# Reshaping a nanobody against a nucleotidyltransferase domain

An arginine projected from a helix of the target, placing a positive charge beside a small hydrophobic patch. It belonged to a polymerase beta nucleotidyltransferase domain-containing protein from unclassified Elusimicrobiota.

Target sequence: MTNKEAEKWAIEEARRITRSILKGRDVRTWLFGSRAAGNARSFSDIDIALDAGAKPVTRELLVRLSCALEESNIPFRVDIVDIHNVSPAVRENIEKDGQLWTD

Starting nanobody: QVQLQESGGGLVQAGGSLRLSCAKSGRTVTIRAMGWFRQAPGKEREFVAAISLSYGSTNYADSVKGRFTILRDKGMNTAYLQMNSLEPEDTAVYYCAADRIHDVNSDEYEFWGQGTQVTVSS

The predicted pose of the binder on its target:
């Protein structure tokens, strides 16, 4: 498996795990950061943002997602954050370069 | 098991400064946020400051804004609390906390230190 194939698999696996846990919930999911912008390095993090509308998702849901991603076979660090808990600079990055994940 | 060790507490005169440090050690659980809480005698523990280790986002209690600064090192294993313009009302045991979630607005941290005493005399 090439480095590019491993990266593609890792992003798809992160998407699969995230969307599976969020199934049936009205929560939008974005890939953002260097991997969404196309300037990732070989060990760059996978950055995921959640948007449930007016209020952040529960802590329980964030812990469940973080644990599932950390316990997976994904060989990169995965950071997941609620859009209500980010700085304006991070929010701008999501708006500029974010890739919406769908089911 | 994640372990947190605070240092830098002590006795200081009003108007003075202290810097607290919190170092993470132990098991390799990924920590995404670190924060400081404090508890004065007879009072409930209250939030002071938090920082996202990956994104650098910060949050501060209103009572400390402009006086306290939370900082992180590049290794993401240490957080600092620079405390300036200290007042007697800042006297408390200060606790470091760490969490696997990027949430600088939460008071529900998973890992806690033992605390370090800060005493501000008049």
């Amino acid at each position: 498996m090439t480095n590019k194939e491993a990266e593609k698999w890792a992003i798809e696996e992160a998407r699969r795990i995230t969307r599976s846990i969020l199934k049936g919930r009205d929560v939008r999911t974005w890939l953002f950061g260097s991997r969404a912008a196309g300037n990732a390095r070989s060990f760059s993090d996978i950055d995921i943002a959640l948007d449930a509308g007016a209020k952040p998702v529960t802590r329980e849901l964030l812990v469940r997602l973080s644990c599932a991603l950390e316990e997976s076979n994904i060989p990169f660090r995965v950071d997941i954050v609620d859009i209500h808990n980010v700085s304006p600079a991070v929010r701008e990055n999501i708006e500029k370069d974010g890739q919406l994940w769908t089911d | 098991q994640v372990q947190l060790q605070e240092s830098g507490g002590g006795l200081v005169q009003a108007g003075g400064s202290l810097r607290l440090s919190c170092a993470k050690s132990g098991r390799t659980v990924t920590i995404r946020a670190m924060g400081w809480f404090r508890q004065a005698p007879g009072k409930e523990r209250e939030f002071v400051a938090a920082i996202s280790l990956s994104y650098g986002s910060t949050n501060y209690a209103d009572s400390v804004k402009g006086r306290f600064t939370i900082l992180r090192d590049k290794g993401m294993n240490t957080a600092y609390l620079q405390m300036n313009s200290l007042e007697p009302e800042d006297t408390a045991v200060y606790y470091c906390a760490a969490d696997r979630i990027h949430d600088v607005n939460s008071d529900e941290y998973e890992f806690w230190g033992q605390g370090t005493q800060v005493t501000v005399s008049s």

All structures and binding effects here were computed rather than measured, and may be mistaken. Numbering runs sequentially along each chain, without an antibody scheme.

Initially, that arginine, target R59, formed salt bridges with D99 and E108 in the binder's CDR3 loop, while binder I101 rested against target L62 and V63. In CDR2, Y55 lay against target F32 and V81 and hydrogen-bonded to D47. In CDR1, R32 paired with target D79. A script made each design by swapping residues in the best one so far, the incumbent.

## Design 1: L53I

For L53I, the prediction was essentially unchanged affinity. Neither leucine nor its isomer made steady contact with the target from this CDR2 position. The starting design remained the incumbent.

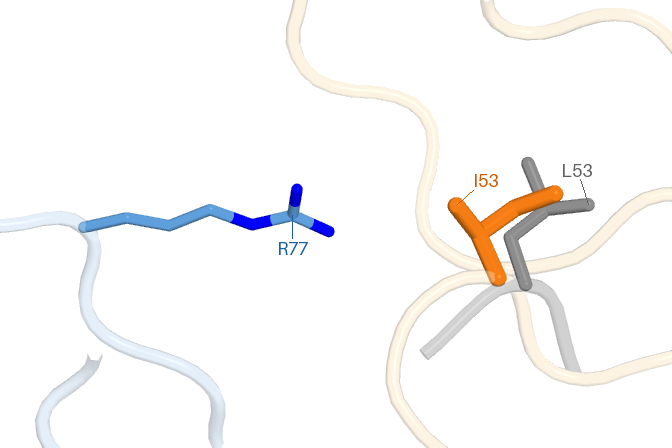
L53I near target R77, with the old side chain gray, the new one orange and the target blue. Dashes in these pictures mark polar contacts in a single prediction; the text counts only contacts that most of the models share.

## Design 2: S106R/E110N

S106R/E110N had no appreciable effect on predicted binding. In CDR3, R106 reached farther than serine, hydrogen-bonding to the target's V57 backbone and lying against T58 and R59. Binder position 110 still only grazed R59. CDR2 gained some packing, but binder T30 and S54 lost contacts, perhaps offsetting the gains. Neither swap was kept.

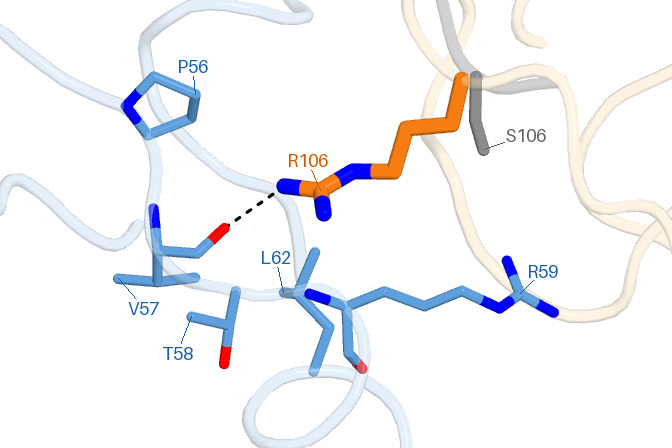
S106R beside target V57, T58 and R59.

## Design 3: R100Q

Introducing R100Q left computed affinity about the same. This CDR3 arginine had only brushed target S66 and C67, and glutamine made no lasting contact, so there was apparently little to lose. The incumbent stood.

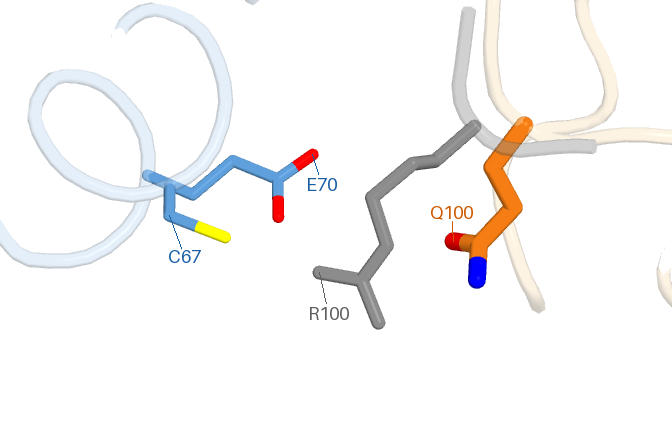
R100Q with target C67 and E70.

## Design 4: D99G/I101L

Under D99G/I101L, the modelled interface became much weaker, and the variant could not be placed reliably. Glycine removed the carboxylate that paired with target R59 and may have loosened CDR3, while leucine changed the shape facing target L62 and V63. Either could have contributed, and both were discarded.

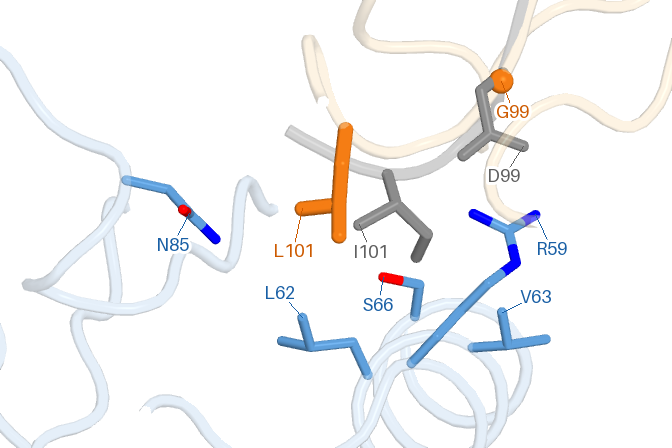
D99G/I101L laid onto the earlier pose, with target R59, L62 and V63.

## Design 5: S57A/E110Q

S57A/E110Q was a predicted gain for binding. In CDR2, serine had skimmed target V86 and S87, whereas alanine's methyl group settled against N85 and V86. Nearby, binder Y55 added packing with target V86 and hydrogen bonds to D79 and the S87 backbone. Binder position 110 lost its faint contact with R59. A closer CDR2 fit was a plausible cause, although neither swap was isolated. This design became the incumbent.

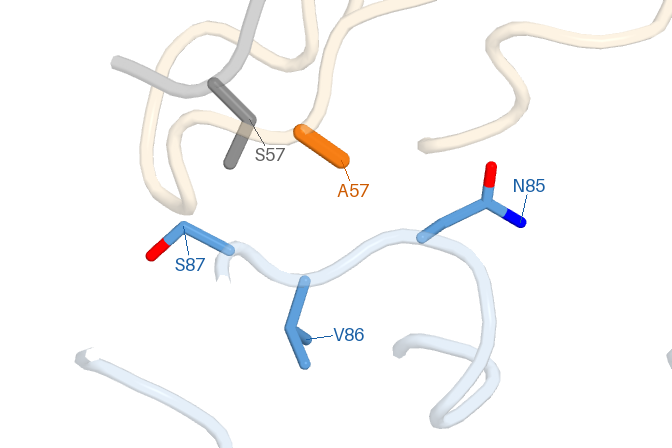
S57A beside target N85, V86 and S87.

## Design 6: R32I/Y55W

Given R32I/Y55W, the variant was expected to fall far short of the incumbent, and no dependable pose emerged. Isoleucine could not reproduce the salt bridge to target D79. Tryptophan lacked tyrosine's hydroxyl, a natural partner for target D47, and may have been too bulky beside F32 and V81. The pair was dropped.

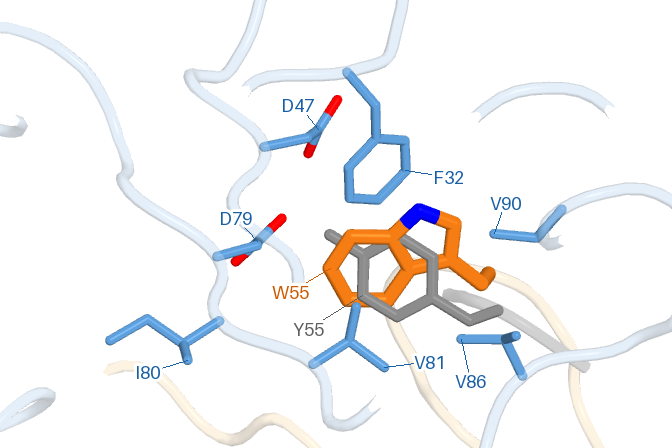
Y55W among target F32, D47, D79 and V81.

## Design 7: G56P/N105L

For G56P/N105L, the prediction was sharply reduced affinity, with no trustworthy placement. Binder G56 and N105 had only grazed target S87 and N85, respectively, so their contacts did not explain the loss. Proline might have distorted the CDR2 backbone next to Y55. The incumbent was retained.

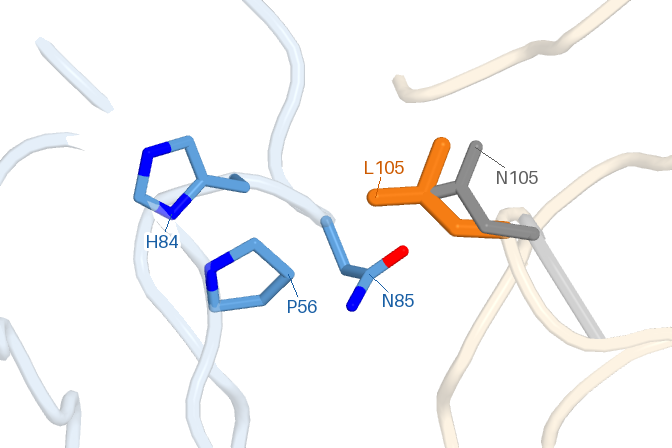
N105L laid onto the earlier pose, near target H84 and N85.

## Design 8: D99N/R100Y

D99N/R100Y weakened predicted binding. Neutral N99 hydrogen-bonded to target R59 in place of the salt bridge, and Y100 lost arginine's slight contact with target E70. Binder Y55 and H102 also gave up contacts with target D79. The missing charge pair was a likely contributor, and neither swap was kept.

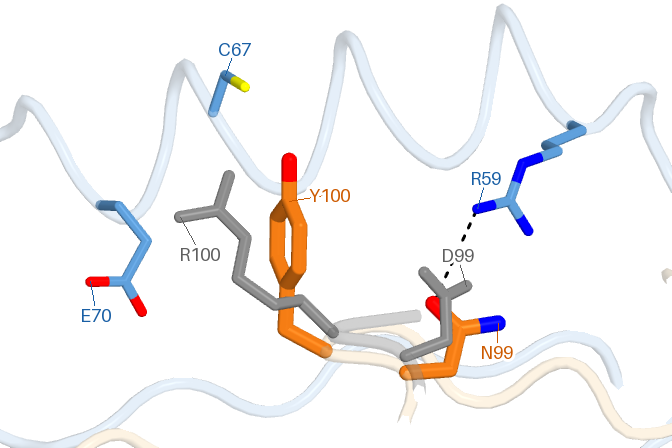
D99N/R100Y with target R59, C67 and E70.

## Design 9: R32S/D99N

Introducing R32S/D99N greatly decreased computed affinity and left the pose uncertain. The swaps removed charges that had paired with target D79 and R59. D99N had allowed a defined pose in design 8, which suggested that losing R32 added to the damage. The variant was set aside.

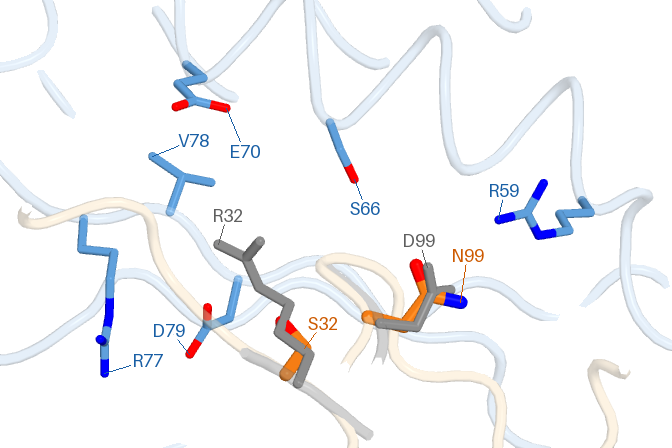
R32S/D99N with target R59, R77 and D79.

## Design 10: Y55L/S106E

Under Y55L/S106E, the predicted interface became far weaker, without a reliable pose. Binder S106 had scarcely reached target R59, but Y55 had nestled among target F32, V81, V86 and V90 while hydrogen-bonding to D47 and D79. Leucine offered neither ring nor hydroxyl, making it the likelier cause. Both swaps were rejected.

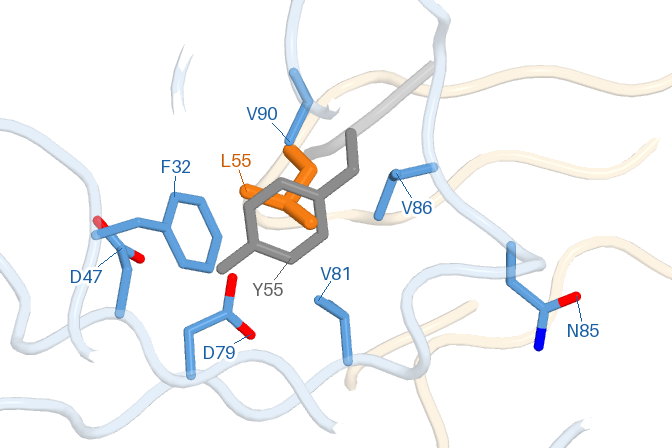
Y55L among target F32, D47, V81 and V90.

## Design 11: S54P/I101L

S54P/I101L was a loss for modelled binding. In CDR2, proline gave up serine's light contacts with target R77 and D79, and neighbouring Y55 also parted from D79. In CDR3, L101 still met target R59 but no longer L62 or V63. A constrained backbone, poorer hydrophobic fit or both could have been responsible. The incumbent stayed.

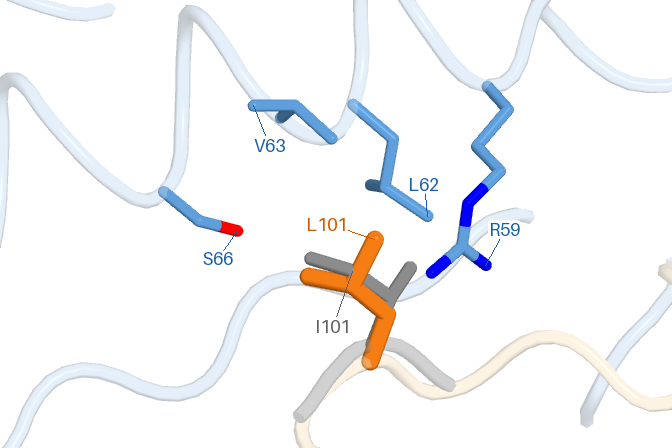
I101L facing target R59, L62 and V63.

## Design 12: D99K

Given D99K, the variant was expected to bind far less well than the incumbent, and its pose was unresolved. This single swap replaced the acidic partner of target R59 with a positive residue, presumably turning attraction into repulsion. D99 was retained.

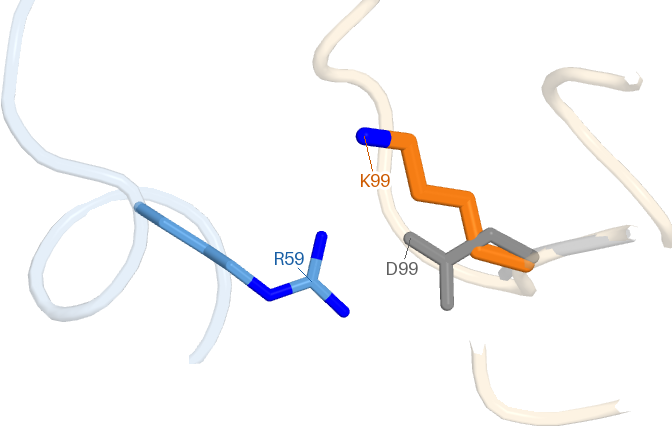
D99K laid onto the earlier pose, beside target R59.

## Design 13: R32H/S52Y

For R32H/S52Y, the prediction was lower affinity. H32 touched and hydrogen-bonded to target D79 but formed no salt bridge, as suits a mostly neutral side chain. In CDR2, Y52 lost serine's marginal contact with target N85. The binder shifted, and its Y55 met target G33 and N93 while losing hydrogen bonds to D47 and D79. The new packing apparently did not compensate, and the pair was dropped.

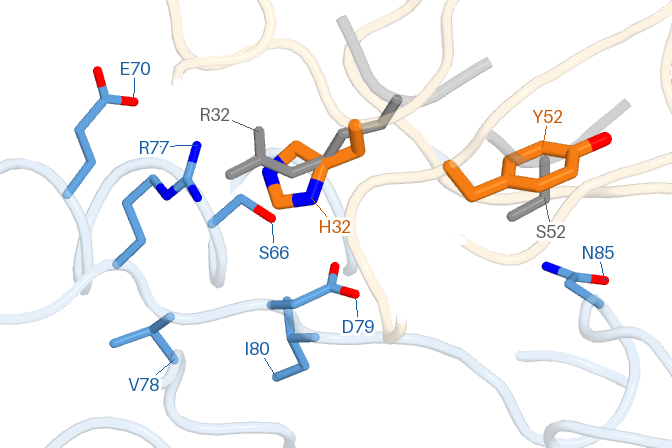
R32H/S52Y with target R77, D79 and N85.

## Design 14: L53I/A57E

L53I/A57E greatly improved predicted binding. The longer, polar E57 lay along target V86 and S87 and hydrogen-bonded to both the side chain and backbone of S87. I53 merely brushed target R77. In CDR1, the backbones of T30 and I31 gained hydrogen bonds to target E70 and R77, respectively, although binder Y55 lost contact with D79 and V86.

Because L53I alone had been neutral in design 1, glutamate probably supplied most of the benefit, though the swaps may have cooperated. Both entered the new incumbent.

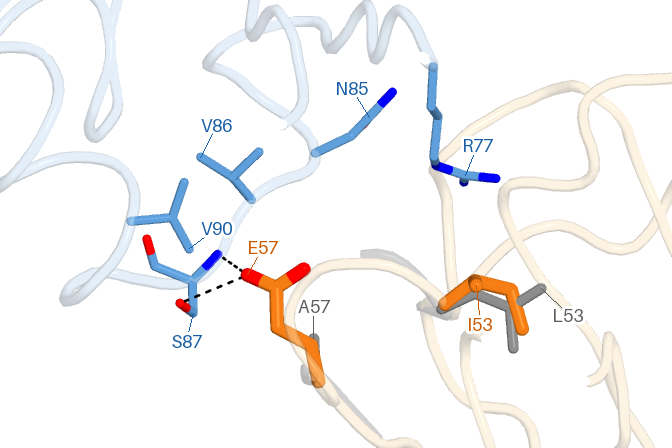
L53I/A57E with target R77, V86 and S87, the old binder laid onto the new pose.

## Design 15: I101V

Introducing I101V increased computed affinity. Valine kept the packing against target R59 and L62 while giving up V63, and the backbone of binder E108 gained a hydrogen bond to R59. The smaller side chain, still beta-branched, may have let CDR3 settle more comfortably around the arginine. This design became the incumbent.

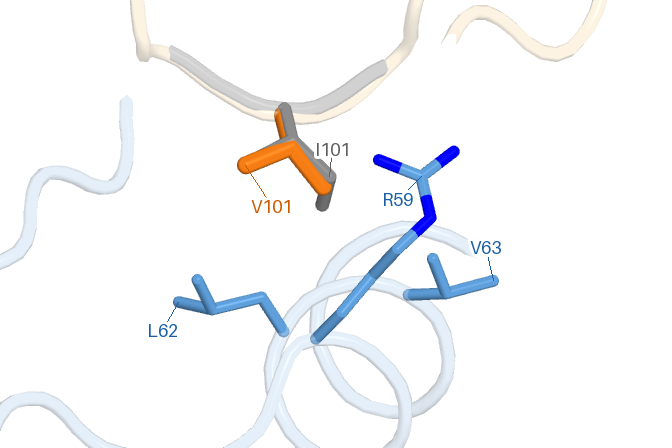
I101V facing target R59, L62 and V63.

## Design 16: I53F/E108R

Under I53F/E108R, the modelled interface became much weaker. F53, like isoleucine, hardly reached target R77. R108 still lay against target R59, but the salt bridge and backbone hydrogen bond gave way to neighbouring positive charges. Repulsion was the likelier explanation, echoing D99K, and neither swap was kept.

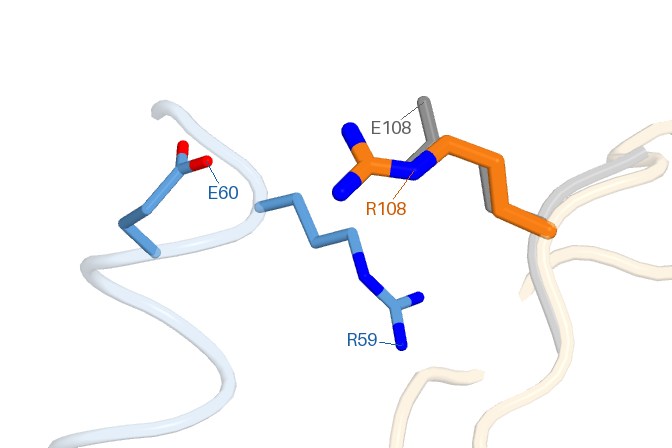
E108R beside target R59 and E60.

## Design 17: I31D

I31D was a large predicted loss for binding. This CDR1 position kept its backbone hydrogen bond to target R77. Binder T30 lost its backbone bond to target E70, while binder R32 gained a salt bridge there. These changes hardly explained so large a loss; perhaps isoleucine had supported the loop from within. The swap was discarded.

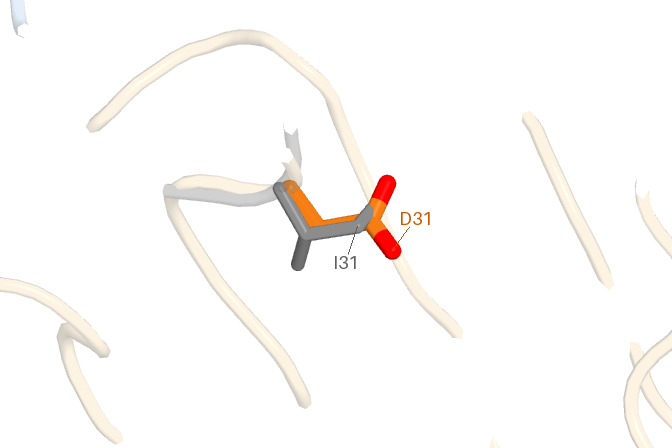
I31D, with no target residue close enough to be drawn.

## What the predictions favored

The best design overall was design 15, which carried L53I/S57E/I101V/E110Q relative to the start. It was predicted to bind far better than the starting nanobody, with a confidently modelled interface.

Final sequence: QVQLQESGGGLVQAGGSLRLSCAKSGRTVTIRAMGWFRQAPGKEREFVAAISISYGETNYADSVKGRFTILRDKGMNTAYLQMNSLEPEDTAVYYCAADRVHDVNSDEYQFWGQGTQVTVSS

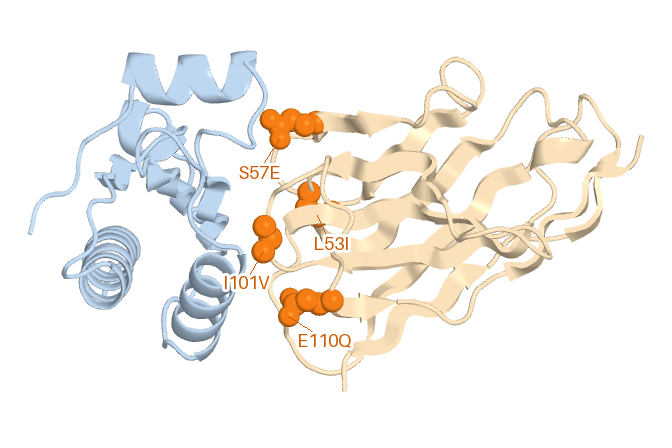
The final complex, with the target pale blue, the binder pale orange and side chains that differ from the start as orange spheres.

The predictions favored surrounding target R59 with acidic side chains at binder positions 99 and 108, and with a compact valine at 101 that also reached target L62. Along the target's strands, they favored arginine at binder position 32 to pair with D79, and tyrosine at 55 to cover F32 and V81 while hydrogen-bonding to D47. At the target loop bearing S87, they favored a hydrogen-bonding glutamate at binder position 57. The preferences at 32, 55, 57 and 108 were inferred from paired swaps, so they were less certain than those tested alone.

The changes to avoid, by these predictions, were positive charge at binder positions 99 or 108, aspartate in place of I31, removal of the R32 or D99 salt bridges and, more tentatively, proline on either side of Y55. Extra contacts alone did not ensure better predicted binding; matching charge and shape appeared to matter more.